The target is the DUF2188 domain-containing protein of Wolbachia pipientis.

Target sequence: MTMQRRSTQRQSGEGKVFIHVTPSKNDSKWHVKEIGSKDEPRVYDTKEQAVKEAERDAREKSAREDVKSHVVIHDEHGKFEVVENFESH

Starting nanobody, numbered sequentially along the chain: QVQLAETGGGLVQPGGARTLSCAASESIDDMVIMGWYRQAPGKPRELVAEILGETNKNYGDSLKGRFTISRDNAANTVNLQMNNLAPEDTALYYCNAIKFHGDEVFNYWGQGTQVTVSS

Here is the predicted structure of the unmutated complex.
């Protein structure tokens, strides 16, 4: 059964894009995925490469769509540690 | 459901200072972005300040660096220090918090606290 997980408080942040960089426990790889995307996560060998690619995606998305993009970087335990923002221009 | 409660608003003279505080009903440790927005009558809501993660801070362009945001996880609060206030800072100020659970975004807003700078 699918349950709705949204807060009953007003939705905000429409027009914001979030790209997550997360570790994979099973193979020591790193995943890059835009939240809400139907695409499979892209997989990279190292955190540094995954972050570089996520930042590139965020800059391109912001410039192309004139939106604020955010890269949410997680540590090796899956906890977020750094959030970067990118805007058009 | 997370509740955000703003305090610290009120009437202030030009050149004055004020600290707004946002108290969360649950731990803010997992809030990825917290911030303050404002809306003056007849104007769109605009970003005042946000803190991304624990330390990365952004401010609205119209604020000229007079405002400082801080996050206190132990006190479960996000604060906005406003200095050198002017009549154009008169607005309803809202606290905002964003967290993720899996592939879902949870975006919380407070009810707002009014700041009125006398002309």
């Amino acid at each position: 059964m699918t349950m709705q997980r949204r807060s009953t408080q007003r939705q905000s942040g429409e027009g914001k894009v979030f790209i997550h960089v997360t570790p994979s426990k099973n193979d020591s790889k790193w995943h890059v995925k835009e939240i809400g995307s139907k695409d499979e996560p892209r997989v990279y060998d190292t955190k540094e490469q995954a972050v570089k690619e996520a930042e590139r995606d965020a800059r391109e998305k912001s410039a192309r769509e004139d939106v604020k993009s955010h890269v949410v970087i997680h540590d090796e335990h899956g906890k977020f540690e750094v959030v970067e923002n990118f805007e058009s221009h | 459901q997370v509740q955000l409660a703003e305090t610290g608003g009120g009437l202030v003279q030009p050149g004055g200072a004020r600290t707004l505080s946002c108290a969360a009903s649950e731990s803010i440790d997992d809030m990825v972005i917290m911030g303050w927005y404002r809306q003056a009558p007849g104007k769109p809501r605009e970003l005042v300040a946000e803190i991304l993660g624990e330390t990365n801070k952004n401010y609205g362009d119209s604020l000229k660096g007079r405002f400082t945001i801080s996050r206190d996880n132990a006190a479960n609060t996000v604060n906005l220090q406003m200095n050198n206030l002017a009549p154009e800072d008169t607005a309803l100020y809202y606290c905002n918090a964003i967290k993720f659970h899996g592939d879902e975004v949870f975006n919380y807003w407070g009810q707002g606290t009014q700041v009125t700078v006398s002309s």

Every structure and outcome here is a computed prediction, and none is a laboratory measurement.

The first step, Asp29Gln + Asn58Ser + Asp103Glu, is predicted to be beneficial, and the variant becomes the incumbent. In CDR3, Glu103 keeps the salt bridge to target Lys33 and trades a backbone hydrogen bond with Gly36 for packing against Lys33 and Ile35. In CDR2, Ser58 hydrogen-bonds to target Lys68, where asparagine bonded to Asn85, while CDR1 position 29 still only grazes target Phe80. The binder shifts, and its Glu50 gains a salt bridge to Lys68.

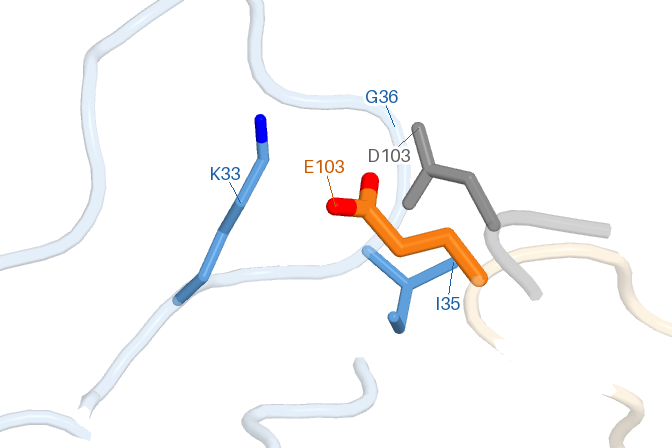
Asp103Glu beside target Lys33, Ile35 and Gly36, with the old side chain gray, the new one orange and the target residues blue. Here and below, any dashes link polar atoms that lie close in one sampled model; a bond that most other predictions lack is treated as absent in the text.

With Glu103Asp, which reverses one of those edits, predicted affinity falls. Aspartate still pairs with target Lys33, but the packing against Lys33 and Ile35 disappears and the pose moves. Glutamate's extra methylene probably supplies useful nonpolar contact in this background, and the incumbent keeps it.

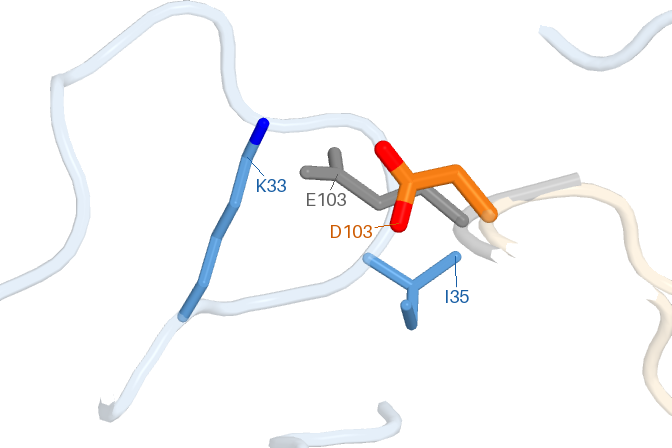
Glu103Asp with target Lys33 and Ile35.

Glu54Phe, in CDR2, improves predicted binding and is carried forward. The glutamate had no lasting contact, whereas the new ring lies against target Phe80, so an idle charge plausibly gives way to productive aromatic packing. Elsewhere, binder Asn56 regains a hydrogen bond to the backbone of target Val83 that was lost in the first step, and binder Phe100 and Glu104 reach Ile35 and Arg10, respectively.

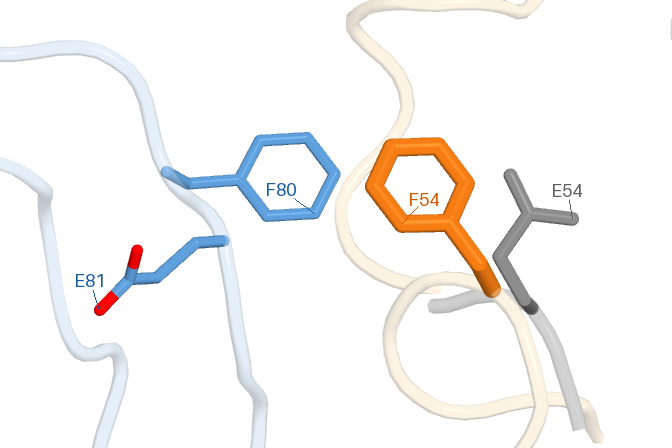
Glu54Phe with target Phe80 and Glu81.

The CDR1 edit Val32Leu is expected to give a much weaker binder and is discarded. Leucine retains valine's contacts with target Val72, Phe80 and Val83 and even adds Phe18, but binder Ile33 loses target His70, and Glu104 loses Arg10. This hydrophobic patch may suit a compact side chain, with a longer one displacing its neighbors.

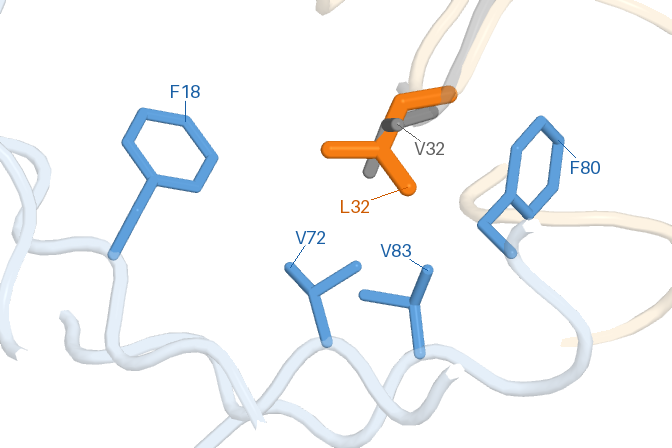
Val32Leu among target Phe18, Val72, Phe80 and Val83.

Predicted affinity drops sharply with Met31Gln + Gly53Thr + Phe106Leu, so the incumbent stands. In CDR1, Gln31 turns a marginal contact with target Phe80 into packing and hydrogen-bonds to the Gly78 backbone. Thr53 in CDR2 only brushes target Glu81, and Leu106 in CDR3 gives up a faint contact with Gln9. The binder moves, and its Val32 leaves target Val72, Phe80 and Val83, a loss that probably outweighs the new bond.

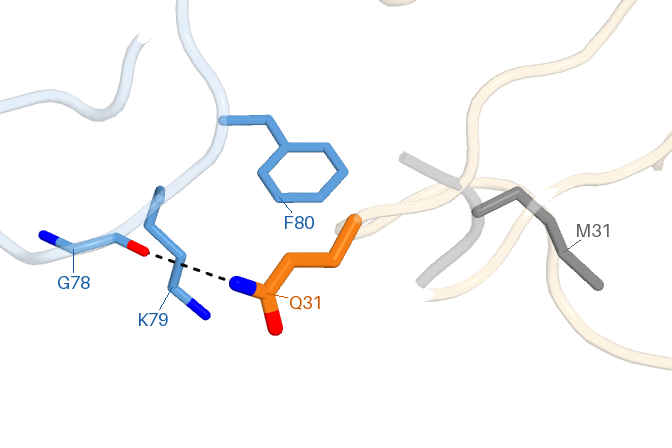
Met31Gln near target Gly78, Lys79 and Phe80, with the old binder laid onto the new pose.

Asn56Asp, in CDR2, is predicted to be strongly deleterious and is not kept. Asparagine's hydrogen bond to the target Val83 backbone is replaced by a glancing contact with Asn85. Aspartate lacks the amide hydrogen donor and brings negative charge near target Glu84, and either could explain the result. As the pose shifts, binder Ile33, Tyr37 and Phe100 lose their contacts with His70, Lys16 and Ile35, respectively.

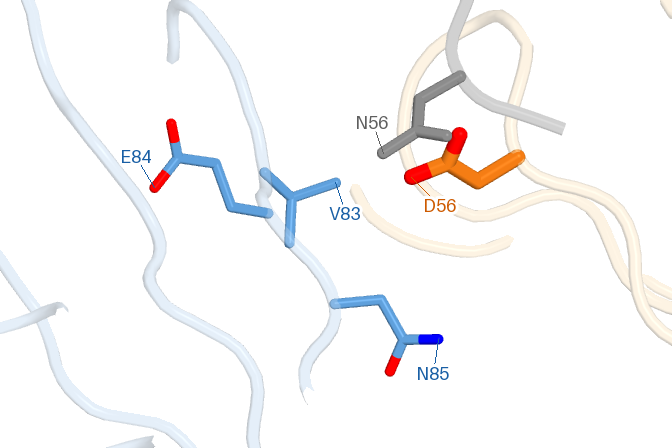
Asn56Asp beside target Val83, Glu84 and Asn85.

Leu52Phe + Phe100Thr + Glu103Asp raises predicted affinity and yields a new incumbent. Phe52 in CDR2 covers target His70, Val83 and Asn85, as leucine did, with a broader surface. Thr100 in CDR3 gives up target Ile35 but keeps Phe18 and His20, adding a hydrogen bond to the histidine. Asp103 pairs with target Lys33 and both packs against and hydrogen-bonds to Gly36. In the shifted pose, binder Val32 and Val105 also reach Phe18. No edit can be credited alone, but since Glu103Asp was unfavorable by itself, the preferred length at 103 may depend on its surroundings.

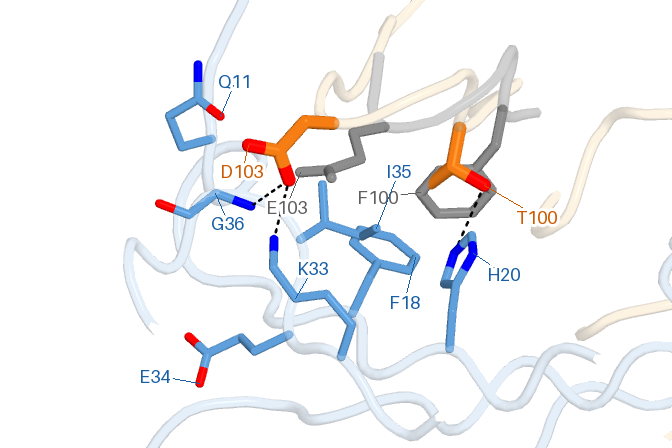
Glu103Asp and Phe100Thr with target residues including Phe18, His20, Lys33 and Gly36.

For Glu50Pro + Asn56Lys + Thr100Leu, predicted binding is greatly reduced, and the variant is dropped. No reliable complex emerges, so new contacts cannot be read. Proline removes the CDR2 carboxylate that paired with target Lys16 and Lys68, and leucine cannot make threonine's hydrogen bond to His20. Binder Asn56 had by now only a slight contact with the target. The lost charge is a reasonable suspect, though it is not isolated.

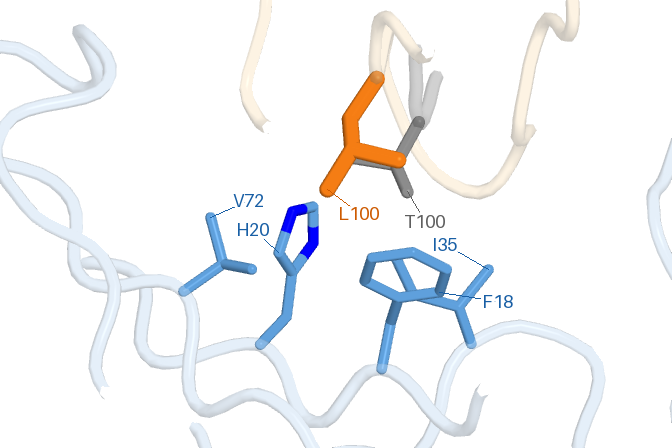
Thr100Leu with target Phe18, His20, Ile35 and Val72.

Phe52Ile + Asn56Lys + Tyr108Ala is predicted to be neutral, leaving the incumbent in place. Ile52 holds target Val83 and Asn85 but not His70, while Lys56 packs against Asn85 and hydrogen-bonds to it. CDR3 position 108 has no stable contact either way. The binder shifts, its Glu50 losing target Lys68 as Ile33 and framework Tyr37 gain Lys16. Gains and losses seem to cancel, and Lys56 alone is unlikely to explain the previous step.

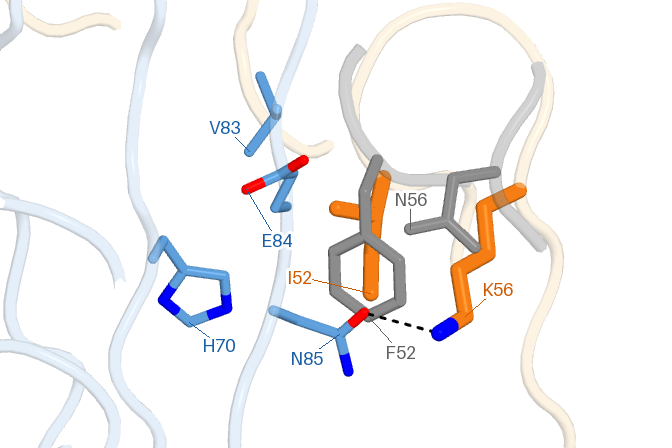
Phe52Ile and Asn56Lys with target His70, Val83, Glu84 and Asn85.

Predicted binding is essentially unchanged by Phe52Tyr + Phe54Leu + Ile98Met, which is not adopted. Tyrosine preserves the ring's packing and adds hydrogen bonds to target Lys68 and Asn85, whereas Leu54 loses Phe80 and Glu81. In CDR3, Met98 rests on target Lys16 and Phe18 just as isoleucine did. The gain at 52 may offset the loss at 54.

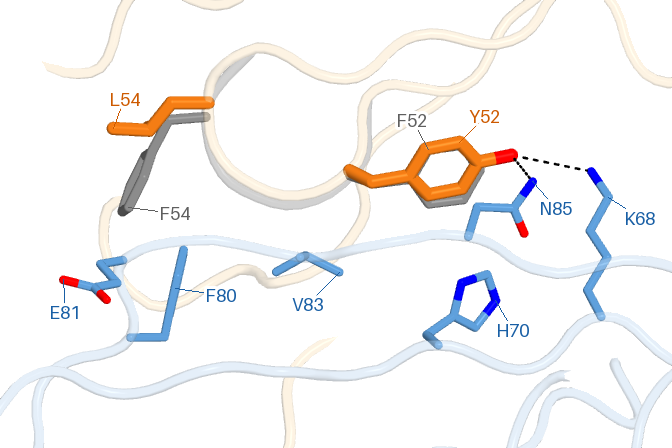
Phe52Tyr and Phe54Leu with target Lys68, His70, Phe80, Glu81, Val83 and Asn85.

The CDR3 combination Thr100Arg + Phe106Ile + Asn107Arg is expected to be a far weaker binder and is set aside. The variant has no dependable placement. It removes the Thr100 hydrogen bond to target His20 and the Phe106 ring that lay on Gln9. It also adds positive charge to a loop near target Arg5 and Lys33, so repulsion is possible, though the contacts cannot confirm it.

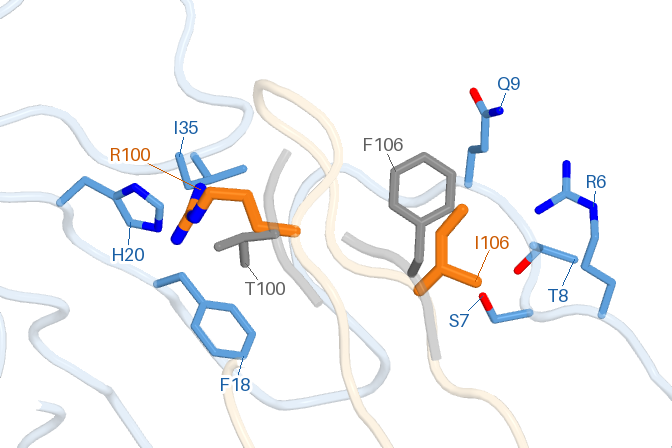
Thr100Arg and Phe106Ile near target Arg6, Gln9, Phe18 and His20, with the variant laid onto the earlier design's pose.

Val32Glu + Phe52Ser + Tyr108Gln lowers predicted affinity, and the incumbent remains. Glu32 keeps target Val72 and Phe80 but loses Phe18 and Val83. Ser52 retains target Val83 and hydrogen-bonds to Asn85 but no longer reaches His70, and position 108 stays out of contact. A charge in the hydrophobic patch and reduced coverage at 52 are both plausible costs.

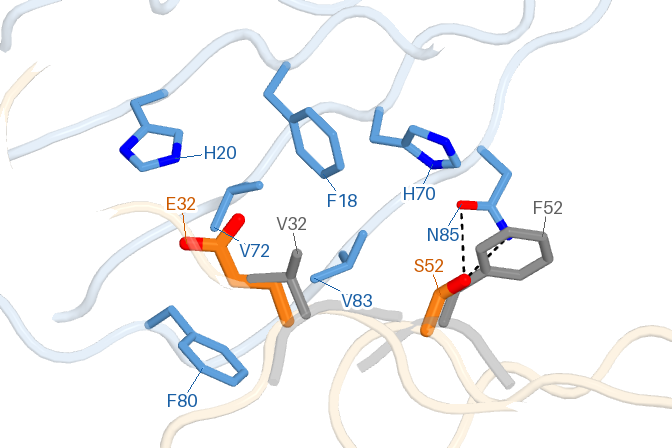
Val32Glu and Phe52Ser with target residues including Phe18, His70, Val72, Phe80 and Val83.

A large fall in predicted affinity follows Glu50Arg + Phe52Leu + Ile98His, which is rejected. No binding mode can be trusted. Arg50 would put a positive charge where glutamate paired with target Lys16 and Lys68, and His98 would bring a polar ring to isoleucine's place on Lys16 and Phe18. Earlier incumbents carried Leu52, so the other edits are likelier causes.

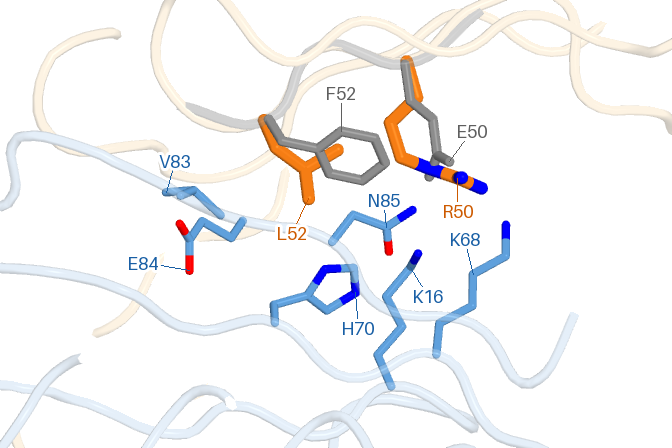
Glu50Arg and Phe52Leu near target Lys16, Lys68, His70 and Val83, with the variant laid onto the earlier design's pose.

Phe52Arg + Thr100Arg + Asp103Ser is predicted to be highly deleterious and goes no further. The complex is again too uncertain to interpret. Serine cannot form the salt bridge to target Lys33, and long cationic side chains replace the residues that packed on His70 and His20. A less negative binder may be a poor match for this lysine-bearing surface.

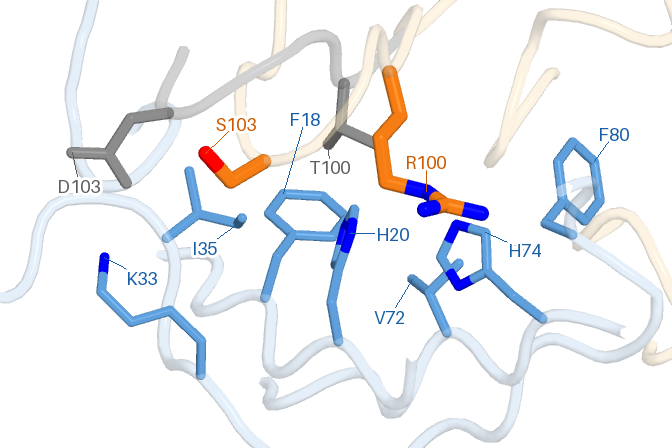
Thr100Arg and Asp103Ser near target Phe18, His20 and Lys33, with the variant laid onto the earlier design's pose.

With Ile33Gln + Phe52Glu + Phe54Arg, predicted binding is much reduced, and the incumbent is retained. In CDR1, Gln33 abandons target Phe18 and His70, and in CDR2 Arg54 leaves Phe80 and Glu81. Glu52 hydrogen-bonds to target His70 and Asn85, and binder Asp30 finds Lys79 in the shifted pose, but Glu50 loses Lys68. The new polar contacts apparently do not repay the lost hydrophobic packing.

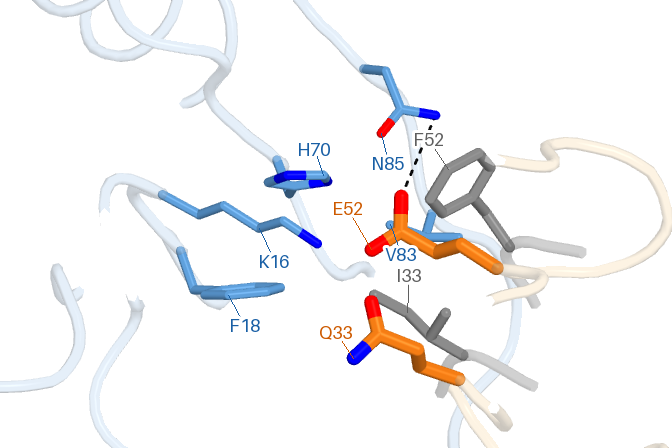
Phe52Glu and Ile33Gln with target Lys16, Phe18, His70, Val83 and Asn85.

Gly53Thr + Thr100Asp + Gly102Gln is expected to bind far more weakly and is not carried forward. Thr53 packs on target Val82 and hydrogen-bonds to the Val83 backbone. Asp100 loses target Phe18 and bonds to His74 instead of His20, which CDR3 Gln102 merely skims. The rearrangement breaks the salt bridge from binder Asp103 to Lys33 and brings framework Arg45 close to target Arg5. Both variants carrying Thr53 shift and fare poorly, hinting that glycine's small size matters, although neither isolates it.

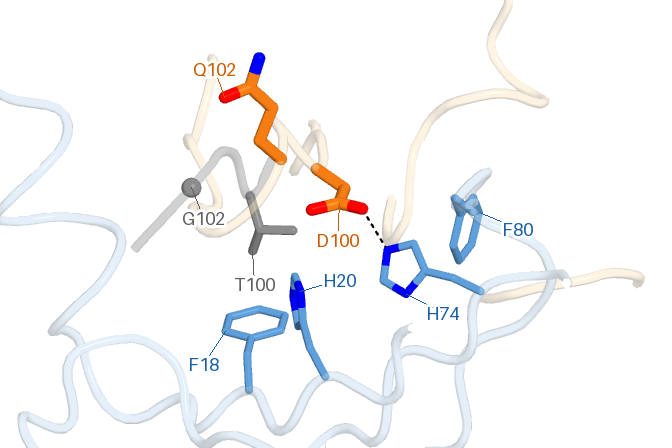
Thr100Asp and Gly102Gln with target Phe18, His20, His74 and Phe80.

The best design is therefore the incumbent from the seventh step, which differs from the start by Asp29Gln + Leu52Phe + Glu54Phe + Asn58Ser + Phe100Thr. Its interface is modelled with confidence, and its predicted binding is much improved over the start.

Final sequence: QVQLAETGGGLVQPGGARTLSCAASESIQDMVIMGWYRQAPGKPRELVAEIFGFTNKSYGDSLKGRFTISRDNAANTVNLQMNNLAPEDTALYYCNAIKTHGDEVFNYWGQGTQVTVSS

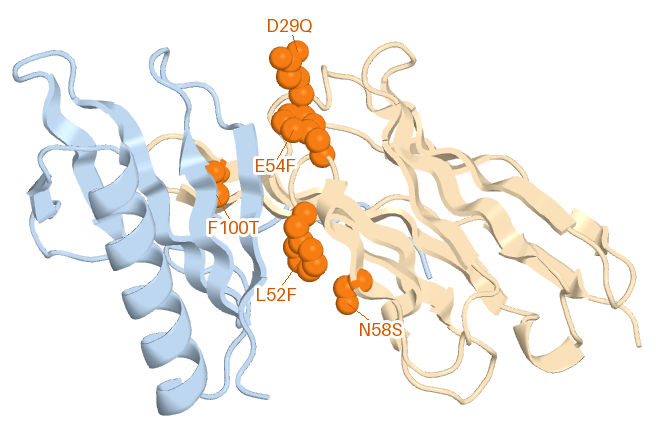
The whole final complex, with the target pale blue, the binder pale orange and the side chains that differ from the start as orange spheres.

Against this target, the predictions favor a hydrophobic center on the strands bearing Phe18, His70, Val72, Phe80 and Val83. The binder covers it with a compact valine at 32, nonpolar residues at 33, 98 and 105, a sizable hydrophobic or aromatic residue at 52, and phenylalanine at 54. Threonine at 100 suits target Phe18 and His20 by combining packing with a hydrogen bond. Around this center, acidic residues are favored: binder Glu50 for target Lys16 and Lys68, and Asp or Glu at 103, depending on context, for Lys33. The clearest edits to avoid are leucine at 32 and aspartate at 56. Evidence from combined edits also argues against removing those acidic partners, placing arginine at 50 or 100, enlarging Gly53, and trading central hydrophobic packing for polar contacts.